User: My target is an AsnC-type helix-turn-helix domain protein from Cloacibacillus, and I have a 64-residue minibinder for it.

Target: MMRYDISPETDSIDIKIIEELTKNSKITCKDLSDRVNLSIPRVYERTKKLEERGIIAGYHAEIDLKKLGYGIHAFILVKTDKYVGDMFHTLKEMEYVHDLWVLSGEYHYMLEVYVKDISNLNNLAADLYSRIGRTQTVLVMEH

Starting binder: GLTPRERRNRRIARRYLRDARQLVEEYGTEGPPTRDVIRSLLSAVSILLTPEETEKAAAPFDLQ

Computed backbone of the complex, before any changes:
């Protein structure tokens, strides 16, 4: 769990707002105002400033992909000795790829994937091996 | 008898073993990425079963 510290441009009230929104972004302005002990207009103003400054980078639904039938959760690490180019965007748009990181070290890409069956996982690993380089696949058993 | 946790672990291990067998049947074991996926499945089994059970379950998967 990450903790957020006060800064010259982000005070303790701003931090509390961020913490509450991290727990539940559908919290009403009324409930949020009660929790931070500010008027509703003041909470609204502070939240808008956090959004304008990009501290609140966005909102999105969190989806349980296992309930949608994507029951295999895995990471595929990929090592390449070659020029990367614009591969990041290509990989990020691949089917089953939920998220992607470019890394320093032994492996250069880490893909988080959700697939419906083991053949899908194998085909994806083989495709990455063929196009980019050596792969190591690890299954997520619990999180 | 087995505890509820031990029964759950064996159900999950059987699923991973089924998946590993499916990969052997569909793709064989010669390709490096397929061997790696099979190895990962067997590693998961080793966390769920006793060492003795794991050795017996993994023996058919000669991954030389």
């Amino acid at each position: 769990m990450m903790r957020y510290d006060i800064s010259p441009e982000t005070d303790s009230i701003d931090i509390k707002i961020i913490e509450e929104l991290t727990k539940n972004s559908k919290i009403t302005c009324k409930d949020l105002s009660d929790r931070v002990n500010l008027s509703i207009p003041r909470v609204y103003e502070r939240t808008k400033k956090l959004e304008e400054r990009g501290i609140i980078a966005g909102y999105h639904a969190e989806i349980d992909l296992k309930k949608l039938g994507y029951g295999i959760h895995a990471f595929i690490l990929v090592k390449t000795d070659k020029y990367v180019g614009d591969m990041f965007h290509t990989l990020k748009e691949m089917e089953y790829v939920h998220d992607l990181w470019v890394l320093s070290g032994e492996y250069h890409y880490m893909l988080e994937v959700y697939v419906k069956d083991i053949s899908n996982l194998n085909n994806l690993a083989a495709d990455l091996y063929s196009r980019i380089g050596r792969t190591q696949t690890v299954l997520v058993m619990e999180h | 008898g087995l505890t509820p946790r031990e029964r759950r672990n064996r159900r999950i291990a059987r699923r991973y073993l089924r998946d590993a067998r499916q990969l052997v049947e569909e793709y064989g074991t010669e390709g490096p990425p397929t061997r790696d996926v099979i190895r990962s499945l067997l590693s998961a089994v080793s966390i769920l079963l006793t060492p003795e059970e794991t050795e017996k379950a993994a023996a058919p998967f000669d991954l030389q």

Where is the site?

Advisor: Two binder helices lie against a target helix (Ile118 to Tyr129), a strand (Thr135 to Leu139) and the loop after it (Val140 to Glu142). Residues numbered above 100 are the target's; the others are the binder's. All structures and binding changes here are computed, not measured. Each trial alters the template, meaning the best design so far.

User: Glu26 hydrogen-bonds to Ser119, and Ala44 rests against Met141. Briefly: Glu26 to Gln with Ala44 to Ser, and binding?

Advisor: The pair is predicted to impair it. Both contacts persist, so they don't explain the drop, and neither swap can be singled out.

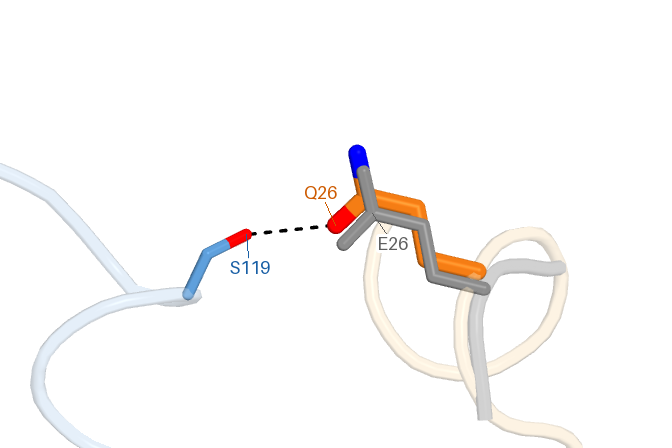
Glu26 to Gln beside Ser119, with the old side chain gray, the new one orange and target residues blue. These views use one predicted model apiece and draw its polar contacts as dashes; the text goes by what most predictions agree on, which may be fewer bonds.

User: Relative to the template, would Ala44 to Glu alone, beside Met141, be expected to raise or lower binding?

Advisor: Lower it, the model predicts. Glu44 still meets Met141, but Tyr16 loses Leu139. This greasy patch may dislike polar side chains, which would fit the serine too.

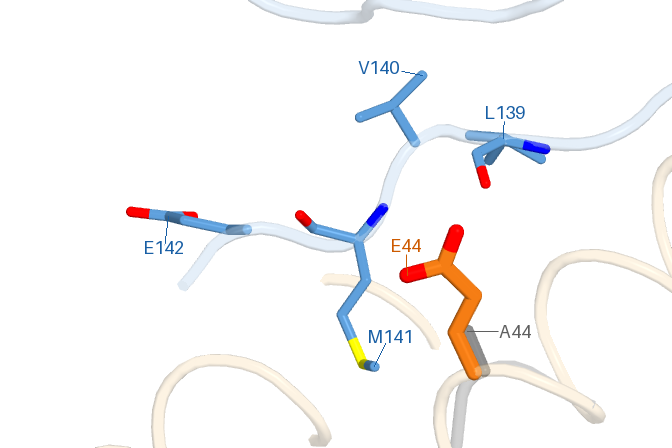
Ala44 to Glu near Leu139, Met141 and Glu142.

User: Asp36 touches Gln136 and hydrogen-bonds to the Thr137 backbone. Is Asp36 to Val something I'd regret ordering?

Advisor: Probably; predicted binding gets worse. Val36 keeps Gln136 but loses the hydrogen bond, and Pro33 leaves Ala125. The exposed strand backbone likely needs a polar partner.

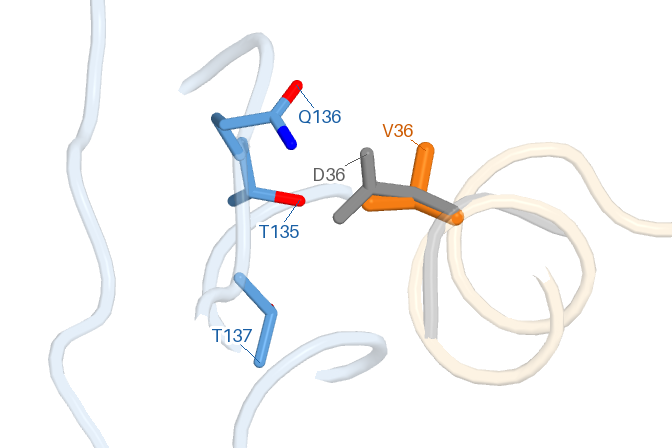
Asp36 to Val beside Thr135, Gln136 and Thr137.

User: Tyr27 touches Asn122 and hydrogen-bonds to Asn123, while Val37 meets Thr137. Is Tyr27 to Phe plus Val37 to Ile predicted to let the binder engage more strongly?

Advisor: Yes, more strongly in the model, and this becomes the template. Phe27 gives up the hydrogen bond but lies across Ser119, Asn122 and Asn123. The longer Ile37 reaches Leu121 and Asn122 as well as Thr137. Fuller packing probably helps, though either swap could be responsible.

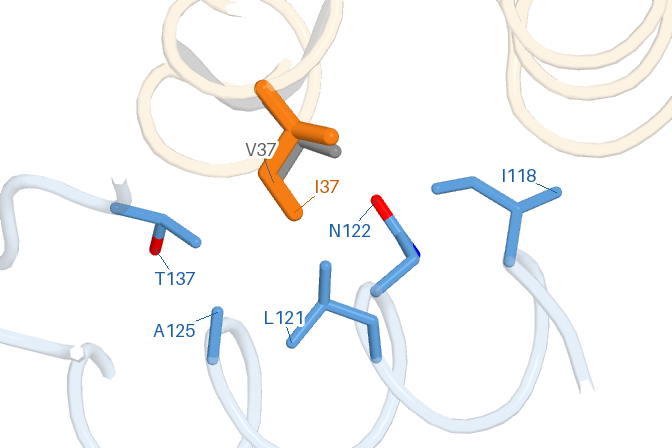
Val37 to Ile among Ile118, Leu121, Asn122 and Thr137.

User: Asp19 sits against Ile118, and Phe27 covers Ser119, Asn122 and Asn123. How does predicted binding shift, if at all, with Asp19 to Glu and Phe27 to Gly?

Advisor: The prediction shifts sharply downward. Glu19 retains Ile118, while Gly27 has no lasting contact. Losing the ring is a plausible cause, and glycine can loosen a helix, but Glu19 may contribute.

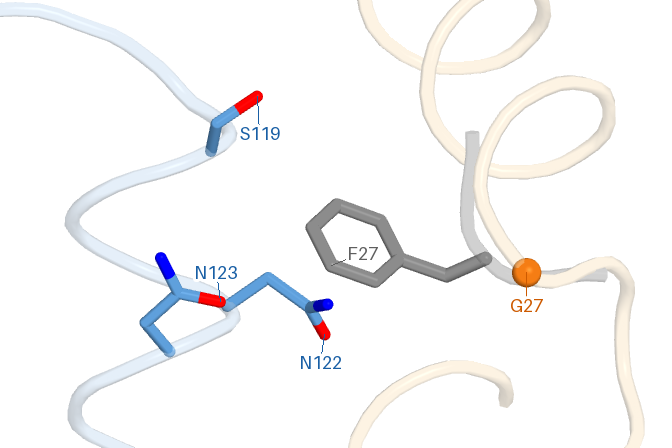
Phe27 to Gly opposite Ser119, Asn122 and Asn123.

User: Along with that ring, take Ile37, which meets Leu121, Asn122 and Thr137. Briefly: Phe27 to Met with Ile37 to Leu?

Advisor: They impair modelled binding. Leu37 keeps those neighbours and adds Ile118, but Met27 only grazes Asn122. A flexible chain may be a poor substitute for a flat ring, though leucine's shape could also matter.

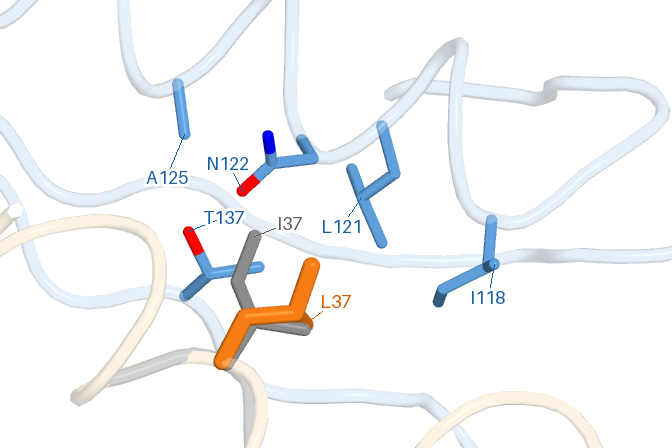
Ile37 to Leu among Ile118, Leu121, Asn122 and Thr137.

User: Tyr16 leans on Met141, and Gln22 touches Ile118 and hydrogen-bonds to Ser119. Would Tyr16 to Trp with Gln22 to Asn be expected to raise or lower binding?

Advisor: They are expected to lower it. Trp16 spreads over Leu139, Val140 and Met141, but Asn22 loses the hydrogen bond and hardly reaches Ile118. The shorter amide may cost more than the larger ring offers.

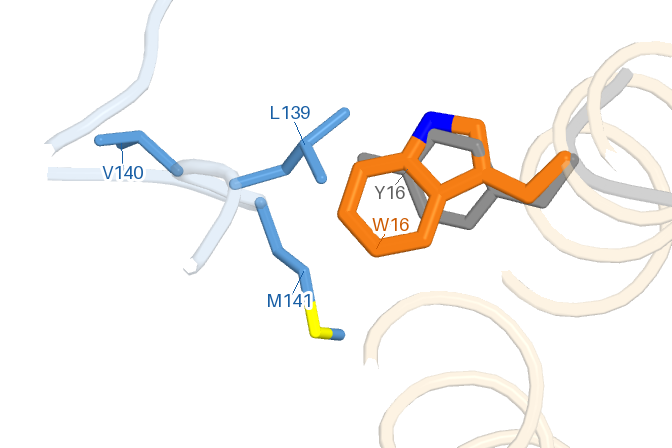
Tyr16 to Trp beside Leu139, Val140 and Met141.

User: Would I regret Asp19 to Val, next to Ile118, together with Phe27 to Trp, over Ser119, Asn122 and Asn123?

Advisor: Probably; computed binding gets far worse. Val19 stays on Ile118, but Trp27 holds only Asn122, and Leu41 loses Ile118. Tryptophan may be too bulky to lie flat here, although valine, a poorer helix former, could share the blame.

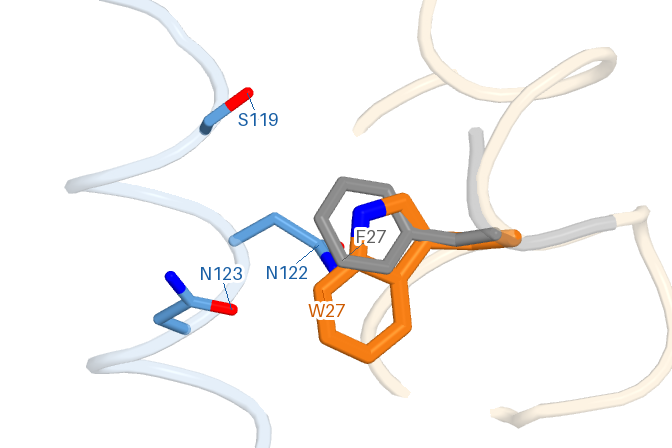
Phe27 to Trp opposite Ser119, Asn122 and Asn123.

User: Will Asp19 to Ser, at Ile118, and Asp36 to Leu, at Gln136 and the Thr137 backbone, strengthen modelled engagement?

Advisor: No, it is predicted to be much weaker. Ser19 keeps Ile118 and Gln22 gains a hydrogen bond to Asp117, but Leu36 merely brushes Thr135. The lost backbone bond is again a suspect, with serine's share unknown.

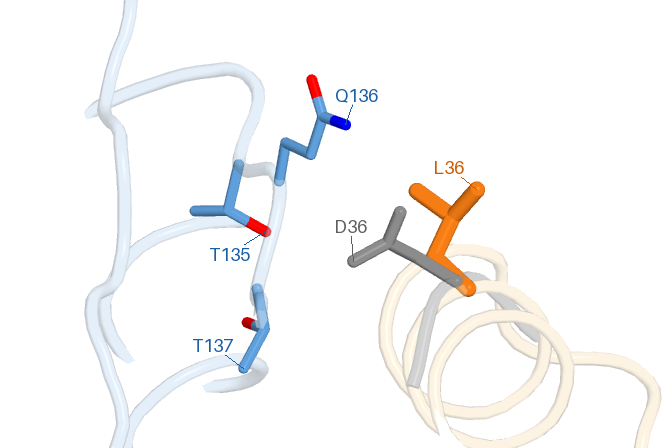
Asp36 to Leu beside Thr135, Gln136 and Thr137.

User: In the template, Arg5 forms a salt bridge with Glu142, and Thr34 touches and hydrogen-bonds to Asn122. How does computed binding shift with Arg5 to His and Thr34 to Gln?

Advisor: It shifts downward in the model. His5 has no stable contact, and Gln34 touches Asn122 without the hydrogen bond. Either loss could outweigh Ser40's new bond to the Leu139 backbone.

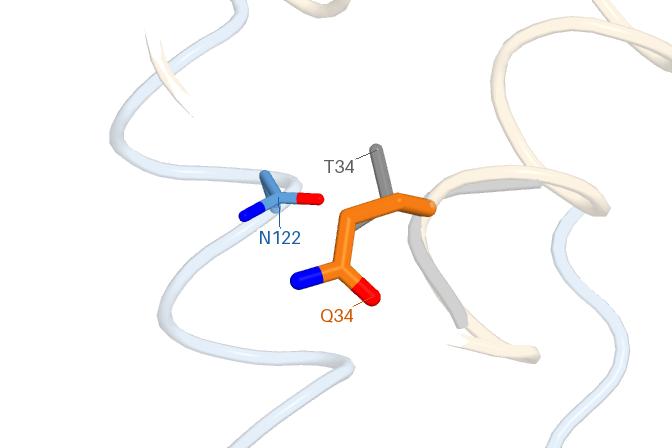
Thr34 to Gln beside Asn122.

User: Back to Glu26 and its hydrogen bond with Ser119. Briefly: Glu26 to Ile, and binding?

Advisor: Essentially no predicted effect, so the template stays. Ile26 only skims Ser119, Gln22 loses its bond to that serine, and the Arg5 salt bridge goes. These polar links seem dispensable in this variant.

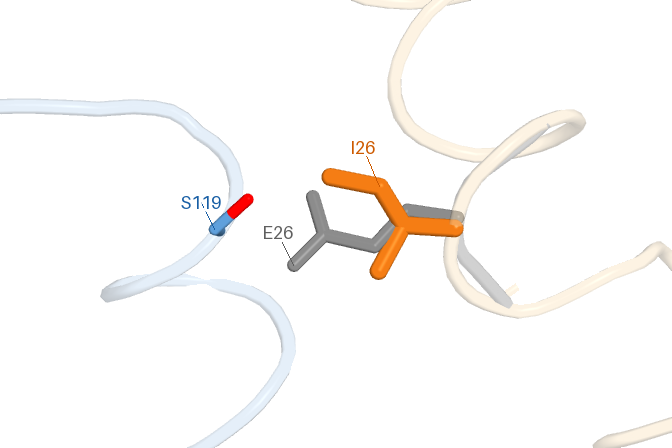
Glu26 to Ile beside Ser119.

User: Ile12, in the first helix, has no consistent target contact. Would Ile12 to Arg be predicted to raise or lower binding?

Advisor: It is predicted to raise it, and Arg12 joins the template. It hydrogen-bonds to the Met141 backbone and forms a salt bridge with Glu142, which Arg5 releases. Ser40 also gains a bond to the Leu139 backbone. A long, positive side chain appears to suit this loop by serving both its backbone and its acid.

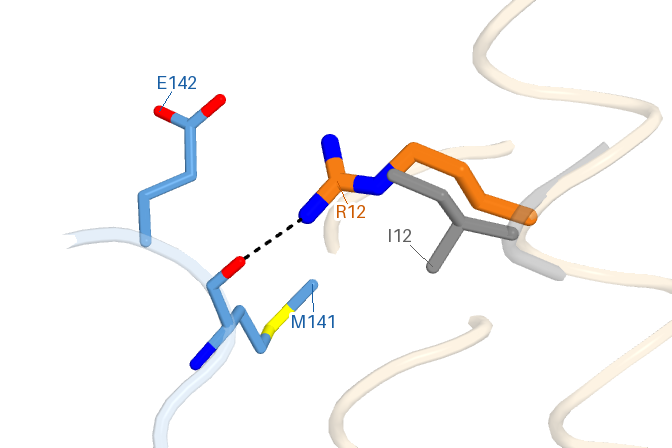
Ile12 to Arg beside Met141 and Glu142.

User: Leu23 contacts Ile118 and Asn122, and Pro33 nestles against Ala125, Ala126 and Tyr129. Would I regret Leu23 to Tyr with Pro33 to Tyr?

Advisor: Probably; predicted binding gets much worse. Both tyrosines keep the old neighbours, and Tyr23 adds a hydrogen bond to Asn122. However, Asp19 loses Ile118, Gln22 loses its Ser119 bond, and Phe27 loses Asn123. The added bulk may lever the first helix away.

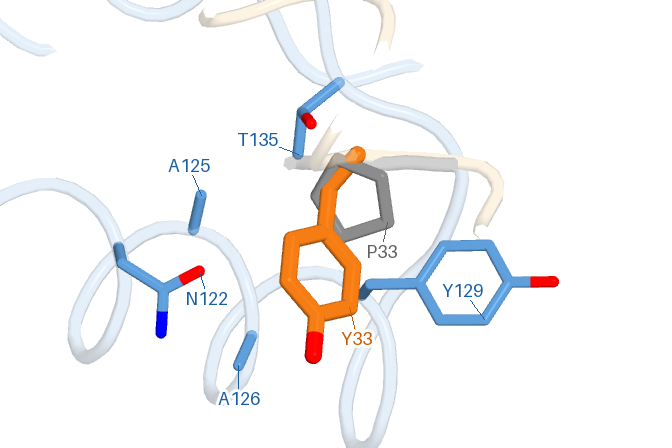
Pro33 to Tyr near Ala125, Ala126 and Tyr129.

User: Phe27 spans Ser119, Asn122 and Asn123, and Thr34 bonds to Asn122. Is Phe27 to Ala with Thr34 to Asp expected to tighten engagement?

Advisor: No, modelled engagement is far weaker. Asp34 hydrogen-bonds to Asn122, with a backbone bond as well, but Ala27 falls short of the target. Polar bonding apparently cannot replace the ring's coverage, though the new charge might itself hurt.

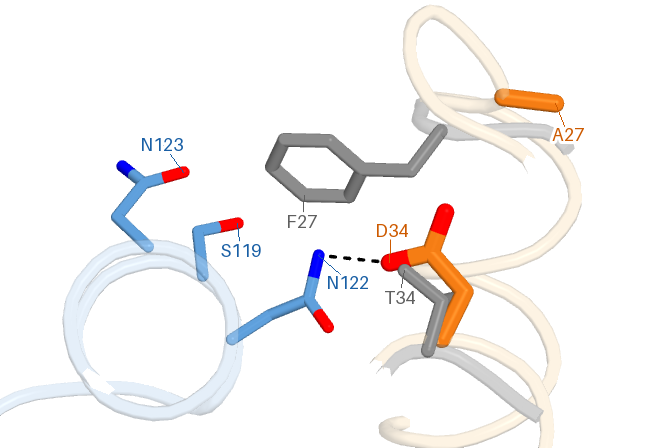
Phe27 to Ala and Thr34 to Asp near Ser119, Asn122 and Asn123.

User: Asp36 bonds to the backbone of Thr137, and Ser40 to that of Thr137 and Leu139. How does modelled binding shift with Asp36 to Ser and Ser40 to Leu?

Advisor: Steeply downward, by prediction. Ser36 has no settled contact, and Leu40 lies along Thr137, Val138 and Leu139 without hydrogen bonding. Ile37 loses Thr137, although Gln22 picks up Asp117. The strand's backbone is probably left covered but without polar partners.

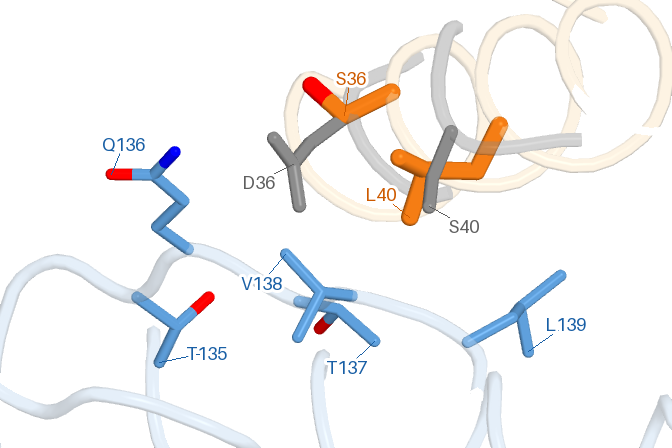
Ser40 to Leu and Asp36 to Ser along the strand from Thr135 to Leu139.

User: Arg8 has a salt bridge to Glu142. Briefly: Arg8 to Met, with Asp36 to Tyr at the Thr137 backbone?

Advisor: Computed binding is badly impaired. Met8 makes no regular contact, though Arg5 regains Glu142, and Tyr36 just grazes Arg134. Ile37 loses a contact with Ile118, and Ser40 its Leu139 bond. Weakened anchoring to the strand is a likely cause, but Arg8's loss may count too.

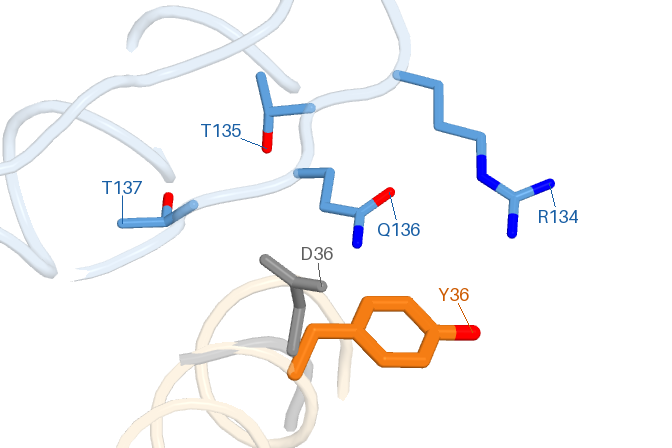
Asp36 to Tyr near Arg134, Gln136 and Thr137.

User: Ile47 rests on Met141. Would Ile47 to Leu be expected to raise or lower binding?

Advisor: Neither; predicted binding stays about level, and the template keeps Ile47. Leu47 still meets Met141, and Gln22 gains a bond to Asp117. Either hydrophobic shape seems adequate here.

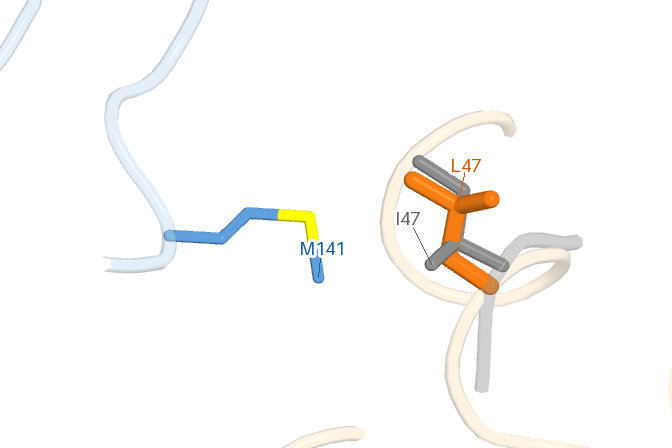
Ile47 to Leu beside Met141.

User: Would I regret Phe27 to Asn alone, where the ring covers Ser119, Asn122 and Asn123?

Advisor: Probably; modelled binding gets worse. Asn27 hydrogen-bonds to Asn122 but gives up the broad contact. This isolated swap suggests that a well-fitting ring is worth more than a hydrogen bond, even on a polar surface.

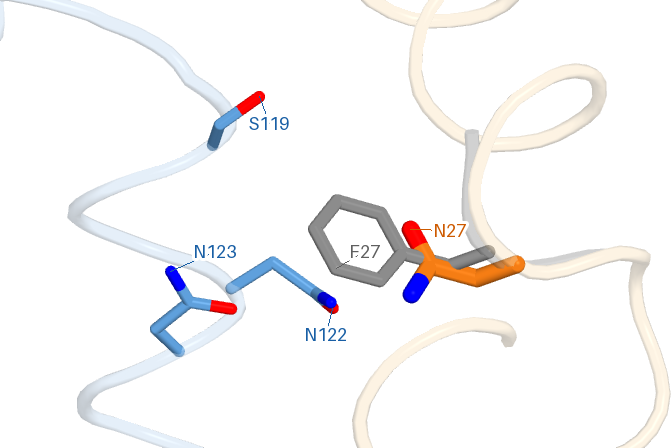
Phe27 to Asn opposite Ser119, Asn122 and Asn123.

User: Which design comes out best, and what does this target want?

Advisor: The best carries Tyr27 to Phe, Val37 to Ile and Ile12 to Arg. It is predicted to bind far better than the start, with a confidently modelled interface.

Best binder: GLTPRERRNRRRARRYLRDARQLVEEFGTEGPPTRDIIRSLLSAVSILLTPEETEKAAAPFDLQ

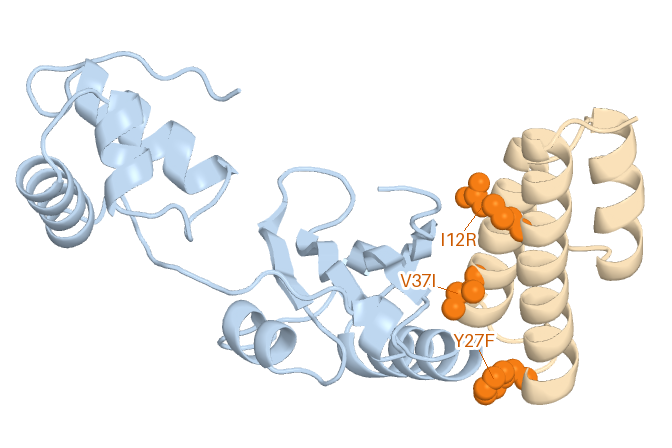
The final complex, with the target pale blue, the binder pale orange and the changed side chains as orange spheres.

On the target helix, the predictions favor closely fitted hydrophobic side chains: Phe27 across Ser119, Asn122 and Asn123, Ile37 between helix and strand, Leu23 at Ile118, and compact Pro33 by Ala125 and Tyr129. Designs that replace Phe27 or put tyrosines at 23 and 33 fare worse. Asp19, Gln22 and Thr34 look worth keeping, though none is changed alone.

Along the strand, they favor short polar side chains that reach the backbone, namely Asp36 and Ser40. At the loop, they favor positive charge facing Glu142, from Arg12 and probably Arg8, and a nonpolar surround for Met141, including small Ala44 and isoleucine or leucine at 47. Position 26 has some latitude.

The modelled results argue against charge at 44, greasy replacements for the strand's hydrogen-bonding partners, and bulk that adds contacts while dislodging its neighbours.